Designing a minibinder against a bacterial PCRF domain-containing protein

The site on this bacterial PCRF domain-containing protein poses a mixed chemical problem. It offers a strand with backbone groups available for hydrogen bonding, beside helices that carry both hydrophobic and charged side chains. A binder has to compensate for the water it displaces from the polar groups while fitting closely against the nonpolar ones.

The target sequence is: MALKVEVSVGELLDKITILEIKSERIDDPAKLVNVRRELELLRDTWNASPLAATDVAAEVTGLKTVNEELWEIEDDIRRHEAAADFGESFVKLARSVYHANDRRAALKKDLNLKCGSTLVEEKSYVDYSREKD

The starting design, a 93-residue minibinder, is: SPINARIRREALALFRRHLSERVYERAAPVVDEAFDHYESQEAAFYIELPVDPDDGDSVIDVMEFLKNADGDPRQQAAAGEVDLEVKREIAAQ

Predicted starting complex, target first:
């Protein structure tokens, strides 16, 4: 069974970075098979799009970095839960989720804007070429 | 979108199947808000989330997808808290 979801450029690229991190960090072979299959499908979807010509390397690197931070925060939260350590350090970790997600949201918005502008320019170039004929 | 409306219902059914009533009541508004966000955006792509309704890890995977819901930072923080509760509950099974 699969859920089909309509997503923006920012959400697609964000999901790709999450799957890359999972493929690098997860040890369970059965989970890795599924992670790698989904990663390949999303990468193929992105690379087949004309939007892939857009230079998004800096934004995608930023997204992967933020998602790696979120991975580390979740691991730290899990360690605090196992130790029953719910003091100030646990609260700081939970608040860090908010700040990391705020930066992640900004990067996704930047990607949507950048790729939306590229789409508009590409369409305008085609229309201009036809008018010269 | 009719596709996102159907997927919203399927995600809520998955959560209801695997989560206690207390955790579900906290998760359901987050799911609804995330899908309201997705429906308000200009979609560029369709993606497929592999899900097994009998596998609690599928619930976690859906919750991690929903953390992508952009919007009010308070809603993003709430999604993070619910994700932790979902992961905690599934791990206890």
């Amino acid at each position: 069974m699969a859920l089909k979801v309509e997503v923006s450029v920012g959400e697609l690229l964000d999901k790709i970075t999450i799957l890359e991190i999972k493929s690098e960090r997860i040890d369970d072979p059965a989970k890795l098979v599924n992670v790698r299959r989904e990663l390949e499908l999303l990468r193929d979807t992105w690379n087949a799009s004309p939007l892939a010509a857009t230079d998004v390397a800096a934004e995608v690197t930023g997204l992967k970095t933020v998602n790696e931070e979120l991975w580390e925060i979740e691991d730290d939260i899990r360690r605090h839960e196992a130790a029953a350590d719910f003091g100030e350090s646990f609260v700081k970790l939970a608040r860090s989720v908010y700040h990391a997600n705020d930066r992640r949201a900004a990067l996704k918005k930047d990607l949507n804007l950048k790729c939306g502008s590229t789409l508009v320019e590409e369409k305008s170039y085609v229309d201009y070429s036809r008018e010269k004929d | 979108s009719p596709i996102n409306a159907r997927i919203r219902r399927e995600a809520l059914a998955l959560f209801r199947r695997h989560l206690s009533e207390r955790v579900y009541e906290r998760a359901a508004p987050v799911v609804d808000e995330a899908f309201d966000h997705y429906e308000s955006q200009e979609a560029a792509f369709y993606i497929e989330l592999p899900v097994d309704p009998d596998d609690g890890d599928s619930v976690i995977d859906v919750m991690e997808f929903l953390k992508n819901a952009d919007g009010d930072p308070r809603q993003q923080a709430a999604a993070g808290e619910v994700d932790l509760e979902v992961k905690r509950e599934i791990a206890a099974q």

All structures and changes in binding described here are computed predictions rather than measurements. In the starting model, the binder's first strand pairs with the target's N-terminal strand, and the binder's helices make contacts around that pairing. Each mutant is made from the best design so far and compared with it.

In the modelled complex, the F45R mutant binds less favorably than the starting design. The binder's Phe45, on the pairing strand, makes a backbone hydrogen bond with target Val7 and nestles among target Val9, Leu12, Thr45, Trp46, Ser49 and Leu51. The arginine mutant cannot be placed reliably on the target, plausibly because this largely hydrophobic pocket accommodates a charge poorly. Phenylalanine stays.

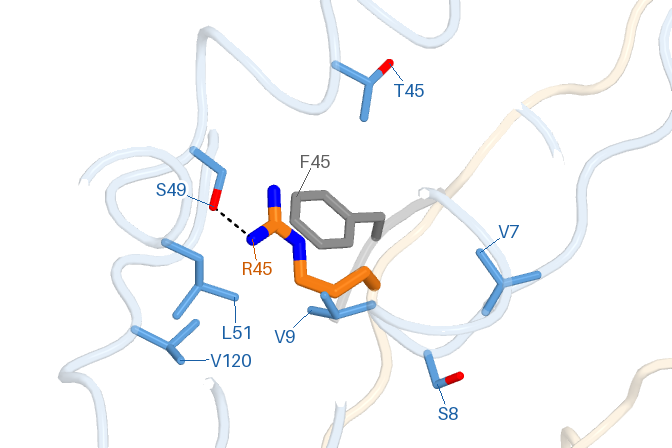
F45R is shown with the old side chain in gray, the new one in orange, and target residues including Val7, Val9, Thr45 and Leu51 in blue. Each close-up shows one of several predicted models, with close polar atoms joined by dashes; only those that persist from model to model count as bonds in the text.

The next mutation modelled is I7A, and it appears to enhance binding greatly. In the binder's first helix, Ile7 touches target Leu3 and Lys4, whereas alanine touches only Leu3. Elsewhere, binder Asn4 and Phe35 gain contacts with target Glu6 and Val5, and binder Phe65 gains a backbone hydrogen bond to target Lys15. A smaller side chain may let the surrounding surface settle closer. I7A is carried forward.

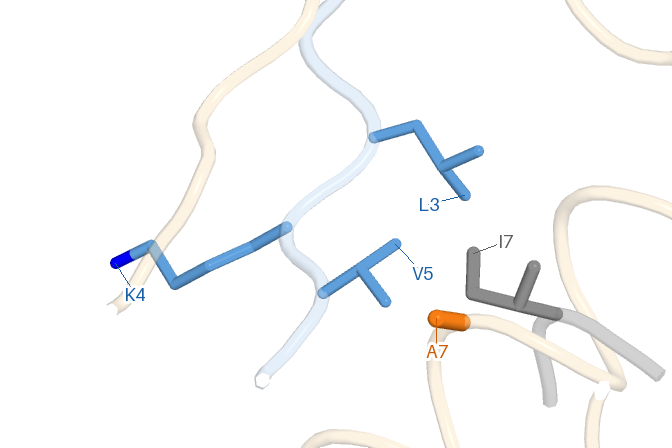
I7A is shown beside target Leu3, Lys4 and Val5.

The mutant combining Y38L and K87E is predicted to bind more tightly than the best design so far. In the binder's second helix, leucine keeps the tyrosine's contact with target Glu11 but gives up Val5 and Val7. In the fourth helix, Lys87 has no lasting partner, while glutamate forms a salt bridge with target Arg78. Charge complementarity is an attractive explanation, although this comparison cannot separate the mutations. Both are carried forward.

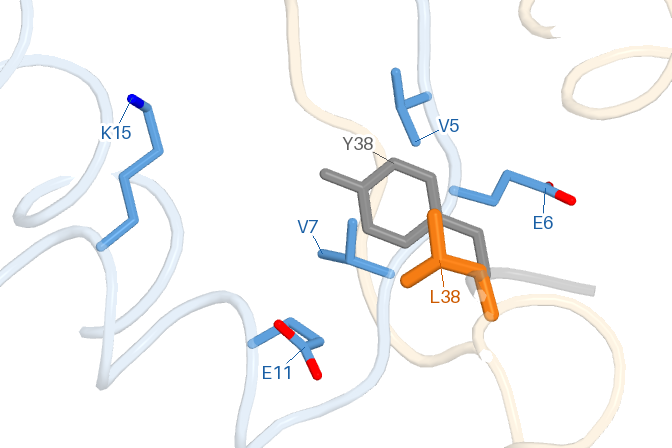
Y38L is shown with target residues including Val5, Val7 and Glu11.

E87I appears detrimental to predicted binding. Isoleucine cannot replace the salt bridge from binder Glu87 to target Arg78, and it finds no steady contact of its own. Other contacts shift too, but the result supports a useful role for the negative charge. Glutamate stays.

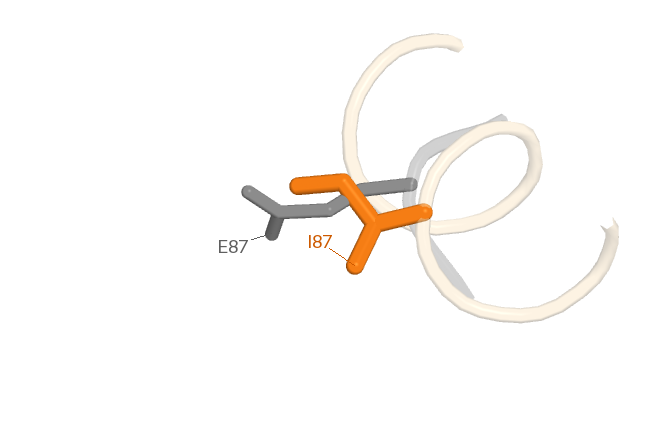
E87I is shown with the old binder laid onto the new pose and no target residue near enough to draw.

Introducing R88S is expected to lower binding sharply. Arg88, in the binder's fourth helix, forms a salt bridge with target Glu81, which the short, neutral serine cannot make. The bridge from binder Lys67 to target Glu74 also disappears, suggesting that the effect spreads beyond one side chain. Arginine is retained.

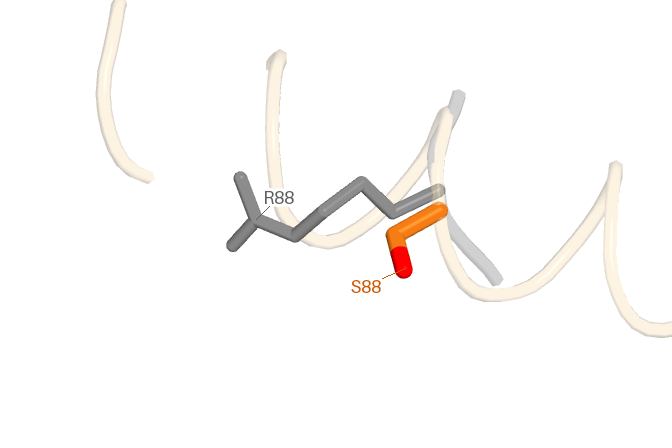
R88S is shown with the old binder superimposed on the new pose and no target residue within drawing range.

With E48G, the computed interaction suffers greatly. The binder's Glu48 lies on the pairing strand against target Ala2 and Lys4, and the glycine mutant yields no trustworthy arrangement of the complex. Glycine removes the side chain and makes the backbone more flexible, either of which could undermine strand pairing. The mutation is dropped.

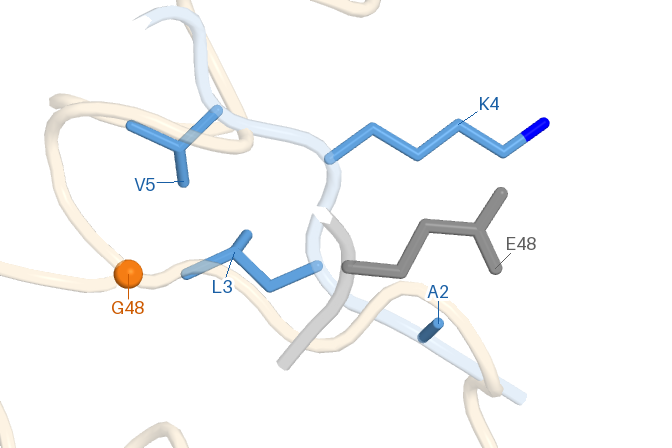
E48G is laid onto the earlier design's pose, beside target Ala2, Leu3, Lys4 and Val5.

In the modelled complex, the A44L mutant binds about as favorably as the best design so far. At this binder strand position, both residues make a backbone hydrogen bond with target Val7, and leucine also reaches target Leu119. An added hydrophobic contact evidently need not improve the prediction. Alanine stays.

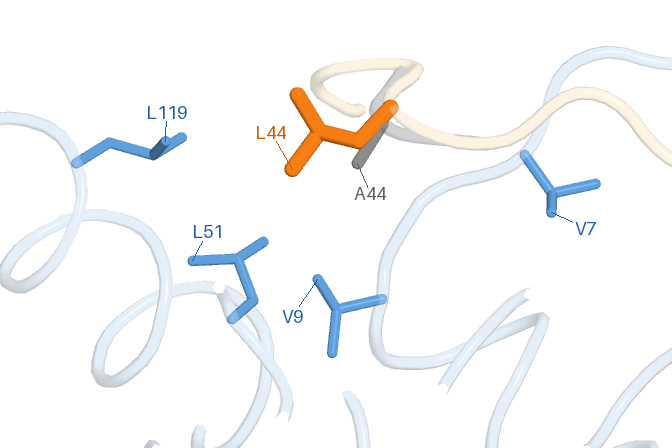
A44L is shown with target Val7, Val9, Leu51 and Leu119.

Modelled together, L49S and Q76D appear to impair binding severely. The binder's Leu49 pairs through its backbone with target Leu3 and rests against Leu3 and Lys15, while Gln76 in the binder's fourth helix touches target Asn101. The mutant's placement is too uncertain to assign new contacts. Lost hydrophobic packing on the strand, the new charge on the helix, or both could be responsible. Neither mutation is kept.

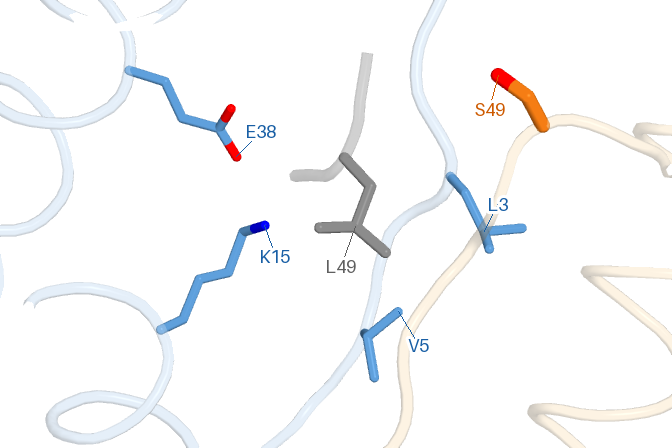
L49S is laid onto the earlier design's pose, with target Leu3, Val5, Lys15 and Glu38.

The R88K mutant is predicted to bind far less tightly than the best design so far. Lysine preserves the positive charge, yet like serine it fails to hold the salt bridge with target Glu81. The binder probably needs arginine's longer reach or its broad, hydrogen-bonding guanidinium group here, so Arg88 remains.

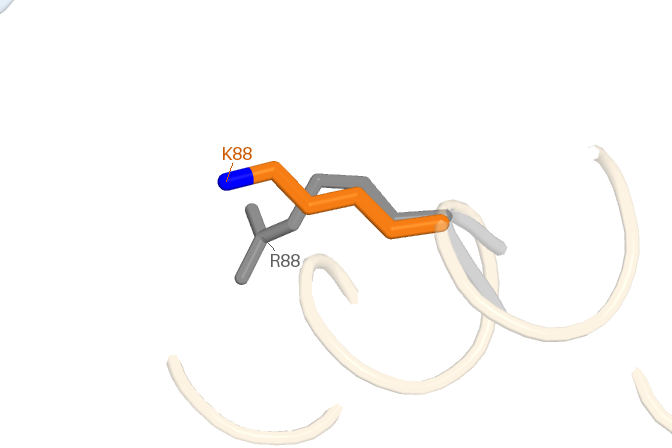
R88K is shown with the old binder laid onto the new pose and no target residue close enough to include.

The combination of A43F and E64D appears detrimental to computed binding. In the loop before the binder's pairing strand, phenylalanine keeps alanine's contact with target Glu6 and adds Val7. In the third helix, shortening glutamate to aspartate loses the salt bridge with target Lys22. That loss may outweigh the added packing, but neither mutation is tested alone. Both are set aside.

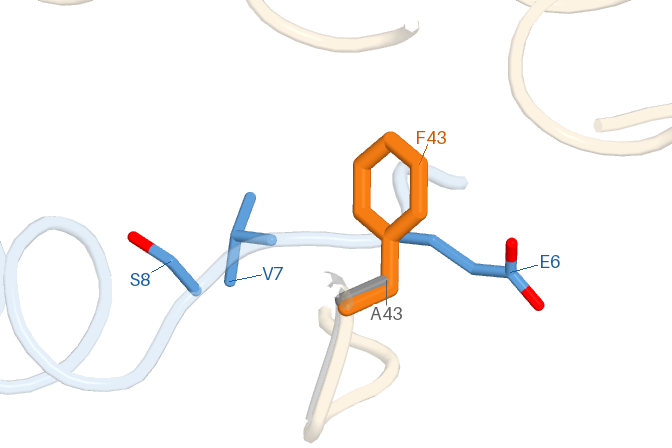
A43F is shown beside target Glu6, Val7 and Ser8.

Introducing E42P is expected to leave binding about the same. The binder's Glu42, in a loop, only grazes target Val7, Ser8 and Leu119, and proline similarly brushes Val7, Ser8 and Asn112. Neighboring binder Gln41 trades a hydrogen bond to target Ser8 for one to Asn112, so the loop seems able to adjust at little cost. The mutation is not adopted.

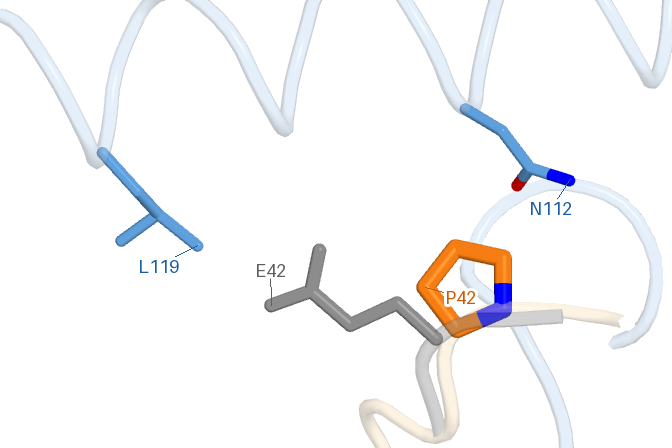
E42P is shown with target Asn112 and Leu119.

With A77E, the predicted interaction suffers. Ala77, in the binder's fourth helix, lightly touches target Val97 and Asn101, while glutamate only skims Tyr98. The hydrogen bond from binder Asn68 to target Arg104 is among the contacts lost. A larger, charged side chain without a partner may disturb the nearby fit. Alanine stays.

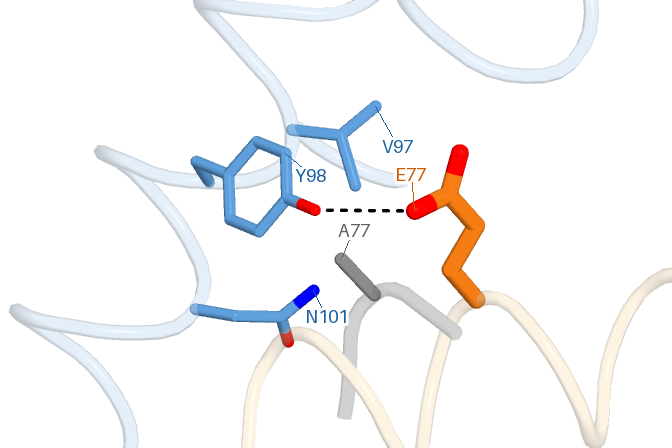
A77E is shown with target Val97, Tyr98 and Asn101.

In the modelled complex, the N4R mutant binds far less favorably than the best design so far. Asn4, in the binder's first helix, lies against target Glu6 and hydrogen bonds to its backbone. Arginine makes only glancing contact there, which suggests that the compact amide suits a spacing that the long side chain cannot match. Asparagine is retained.

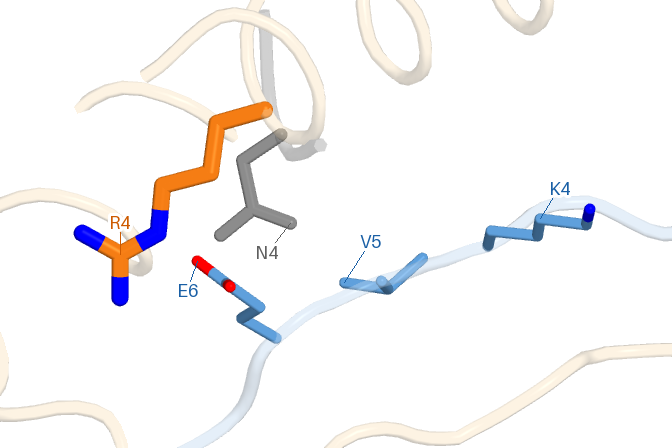
N4R is shown beside target Lys4, Val5 and Glu6.

When E33A and A44L are modelled together, they appear to impair binding. Binder Leu44 again keeps the backbone bond to target Val7 and reaches Leu119. Since A44L alone is about neutral, suspicion falls on E33A or on the combination. Neither glutamate nor alanine at binder position 33 steadily touches the target, so direct contacts do not explain the result. Neither mutation is kept.

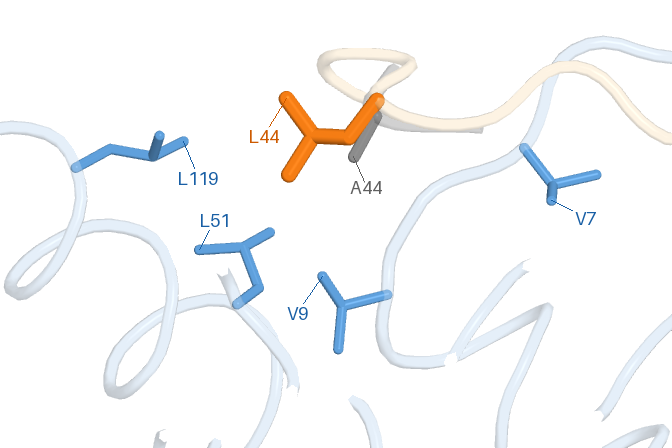
A44L is shown in this double mutant with target Val7, Val9, Leu51 and Leu119.

The N68L mutant is predicted to bind less tightly than the best design so far. Asn68, in the binder's third helix, hydrogen bonds to target Arg104 and makes a backbone hydrogen bond to Lys108. Leucine instead leans against target Glu11 and Lys15. Nonpolar contact seems a poor exchange for hydrogen bonds in such charged surroundings, and asparagine stays.

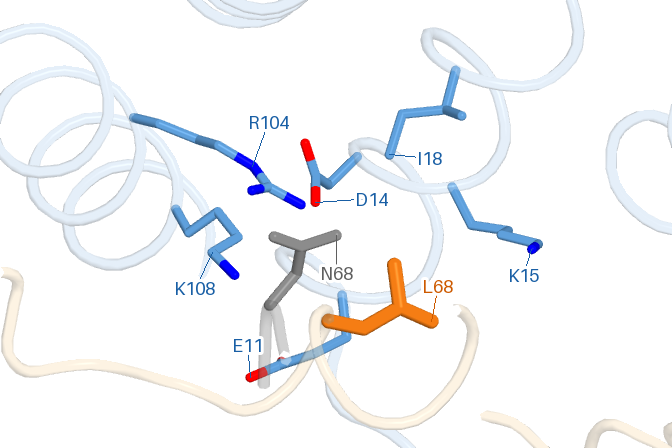
N68L is shown with target residues including Glu11, Lys15, Arg104 and Lys108.

L84R appears beneficial to predicted binding. In the binder's fourth helix, Leu84 rests against target Arg78. Arginine instead lies along target Ile77 and Glu81 and forms a salt bridge with Glu81, also the partner of binder Arg88. Its hydrocarbon stem probably supplies packing while its tip adds a complementary charge. L84R is carried forward.

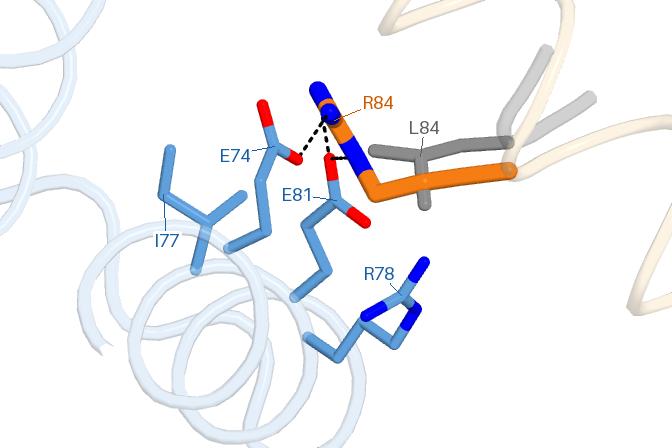
L84R is shown with target Glu74, Ile77, Arg78 and Glu81.

Introducing Y46V is expected to leave binding essentially intact. Tyr46, on the binder's pairing strand, lies against target Lys4, whereas valine only brushes Lys4, Val5 and Glu6. The ring may contribute little, or valine's preference for strands may offset its loss. Tyrosine remains.

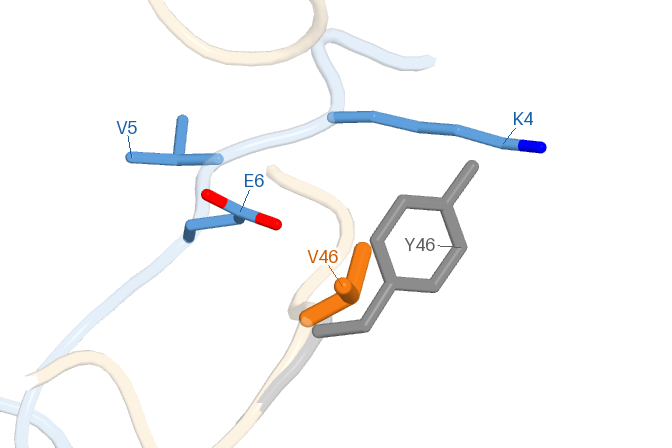
Y46V is shown beside target Lys4, Val5 and Glu6.

With D83Y, the computed interaction is largely unaffected. At this position in the binder's fourth helix, aspartate and tyrosine both make only marginal contact with target Arg78, which may explain why such different side chains fare alike. The mutation is not adopted.

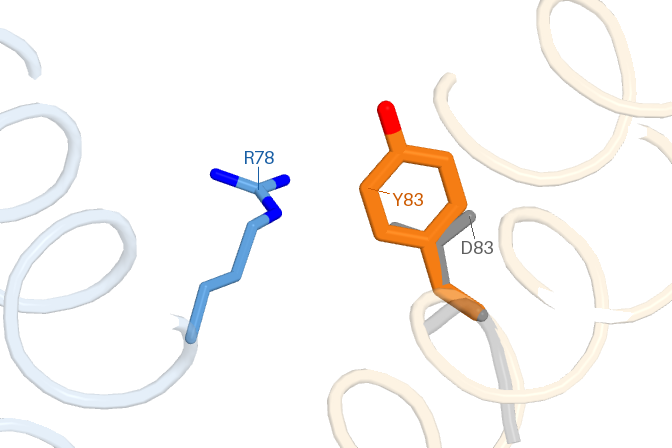
D83Y is shown with target Arg78.

The best design overall carries I7A, Y38L, L84R and K87E, and it is predicted to bind far better than the starting design.

Its sequence is: SPINARARREALALFRRHLSERVYERAAPVVDEAFDHLESQEAAFYIELPVDPDDGDSVIDVMEFLKNADGDPRQQAAAGEVDREVEREIAAQ

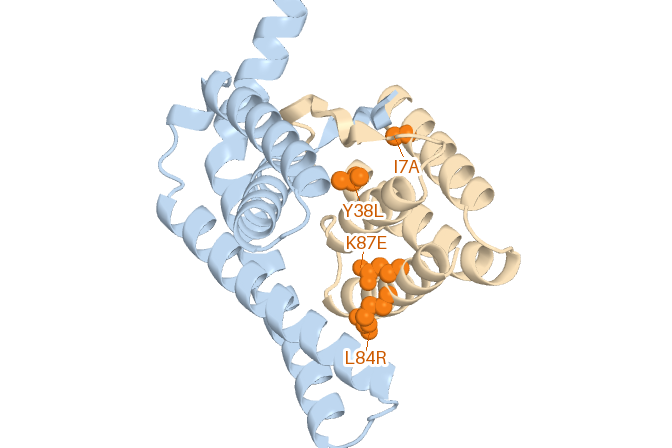
The whole final complex is shown with the target in pale blue, the binder in pale orange, and the side chains that differ from the start as orange spheres.

Against this target, the predictions favor a binder strand that pairs with the target backbone from Met1 to Val7. Along that strand they favor Phe45 in the hydrophobic pocket, glutamate over glycine at position 48, and probably a hydrophobic Leu49, although it is changed only in a double mutant. The binder's helices do best with a small residue at position 7 and hydrogen-bonding asparagines at 4 and 68.

The predictions also favor charges with suitable reach: binder Glu87 opposite target Arg78, binder Arg84 and Arg88 around target Glu81, and, less certainly, binder Glu64 opposite target Lys22. Binder positions 42, 44, 46 and 83 tolerate the single substitutions tried. The changes to avoid are those that put a charge in the pocket occupied by binder Phe45, place glutamate at binder position 77, or replace a well-placed polar side chain with one of different geometry, even when the charge is conserved.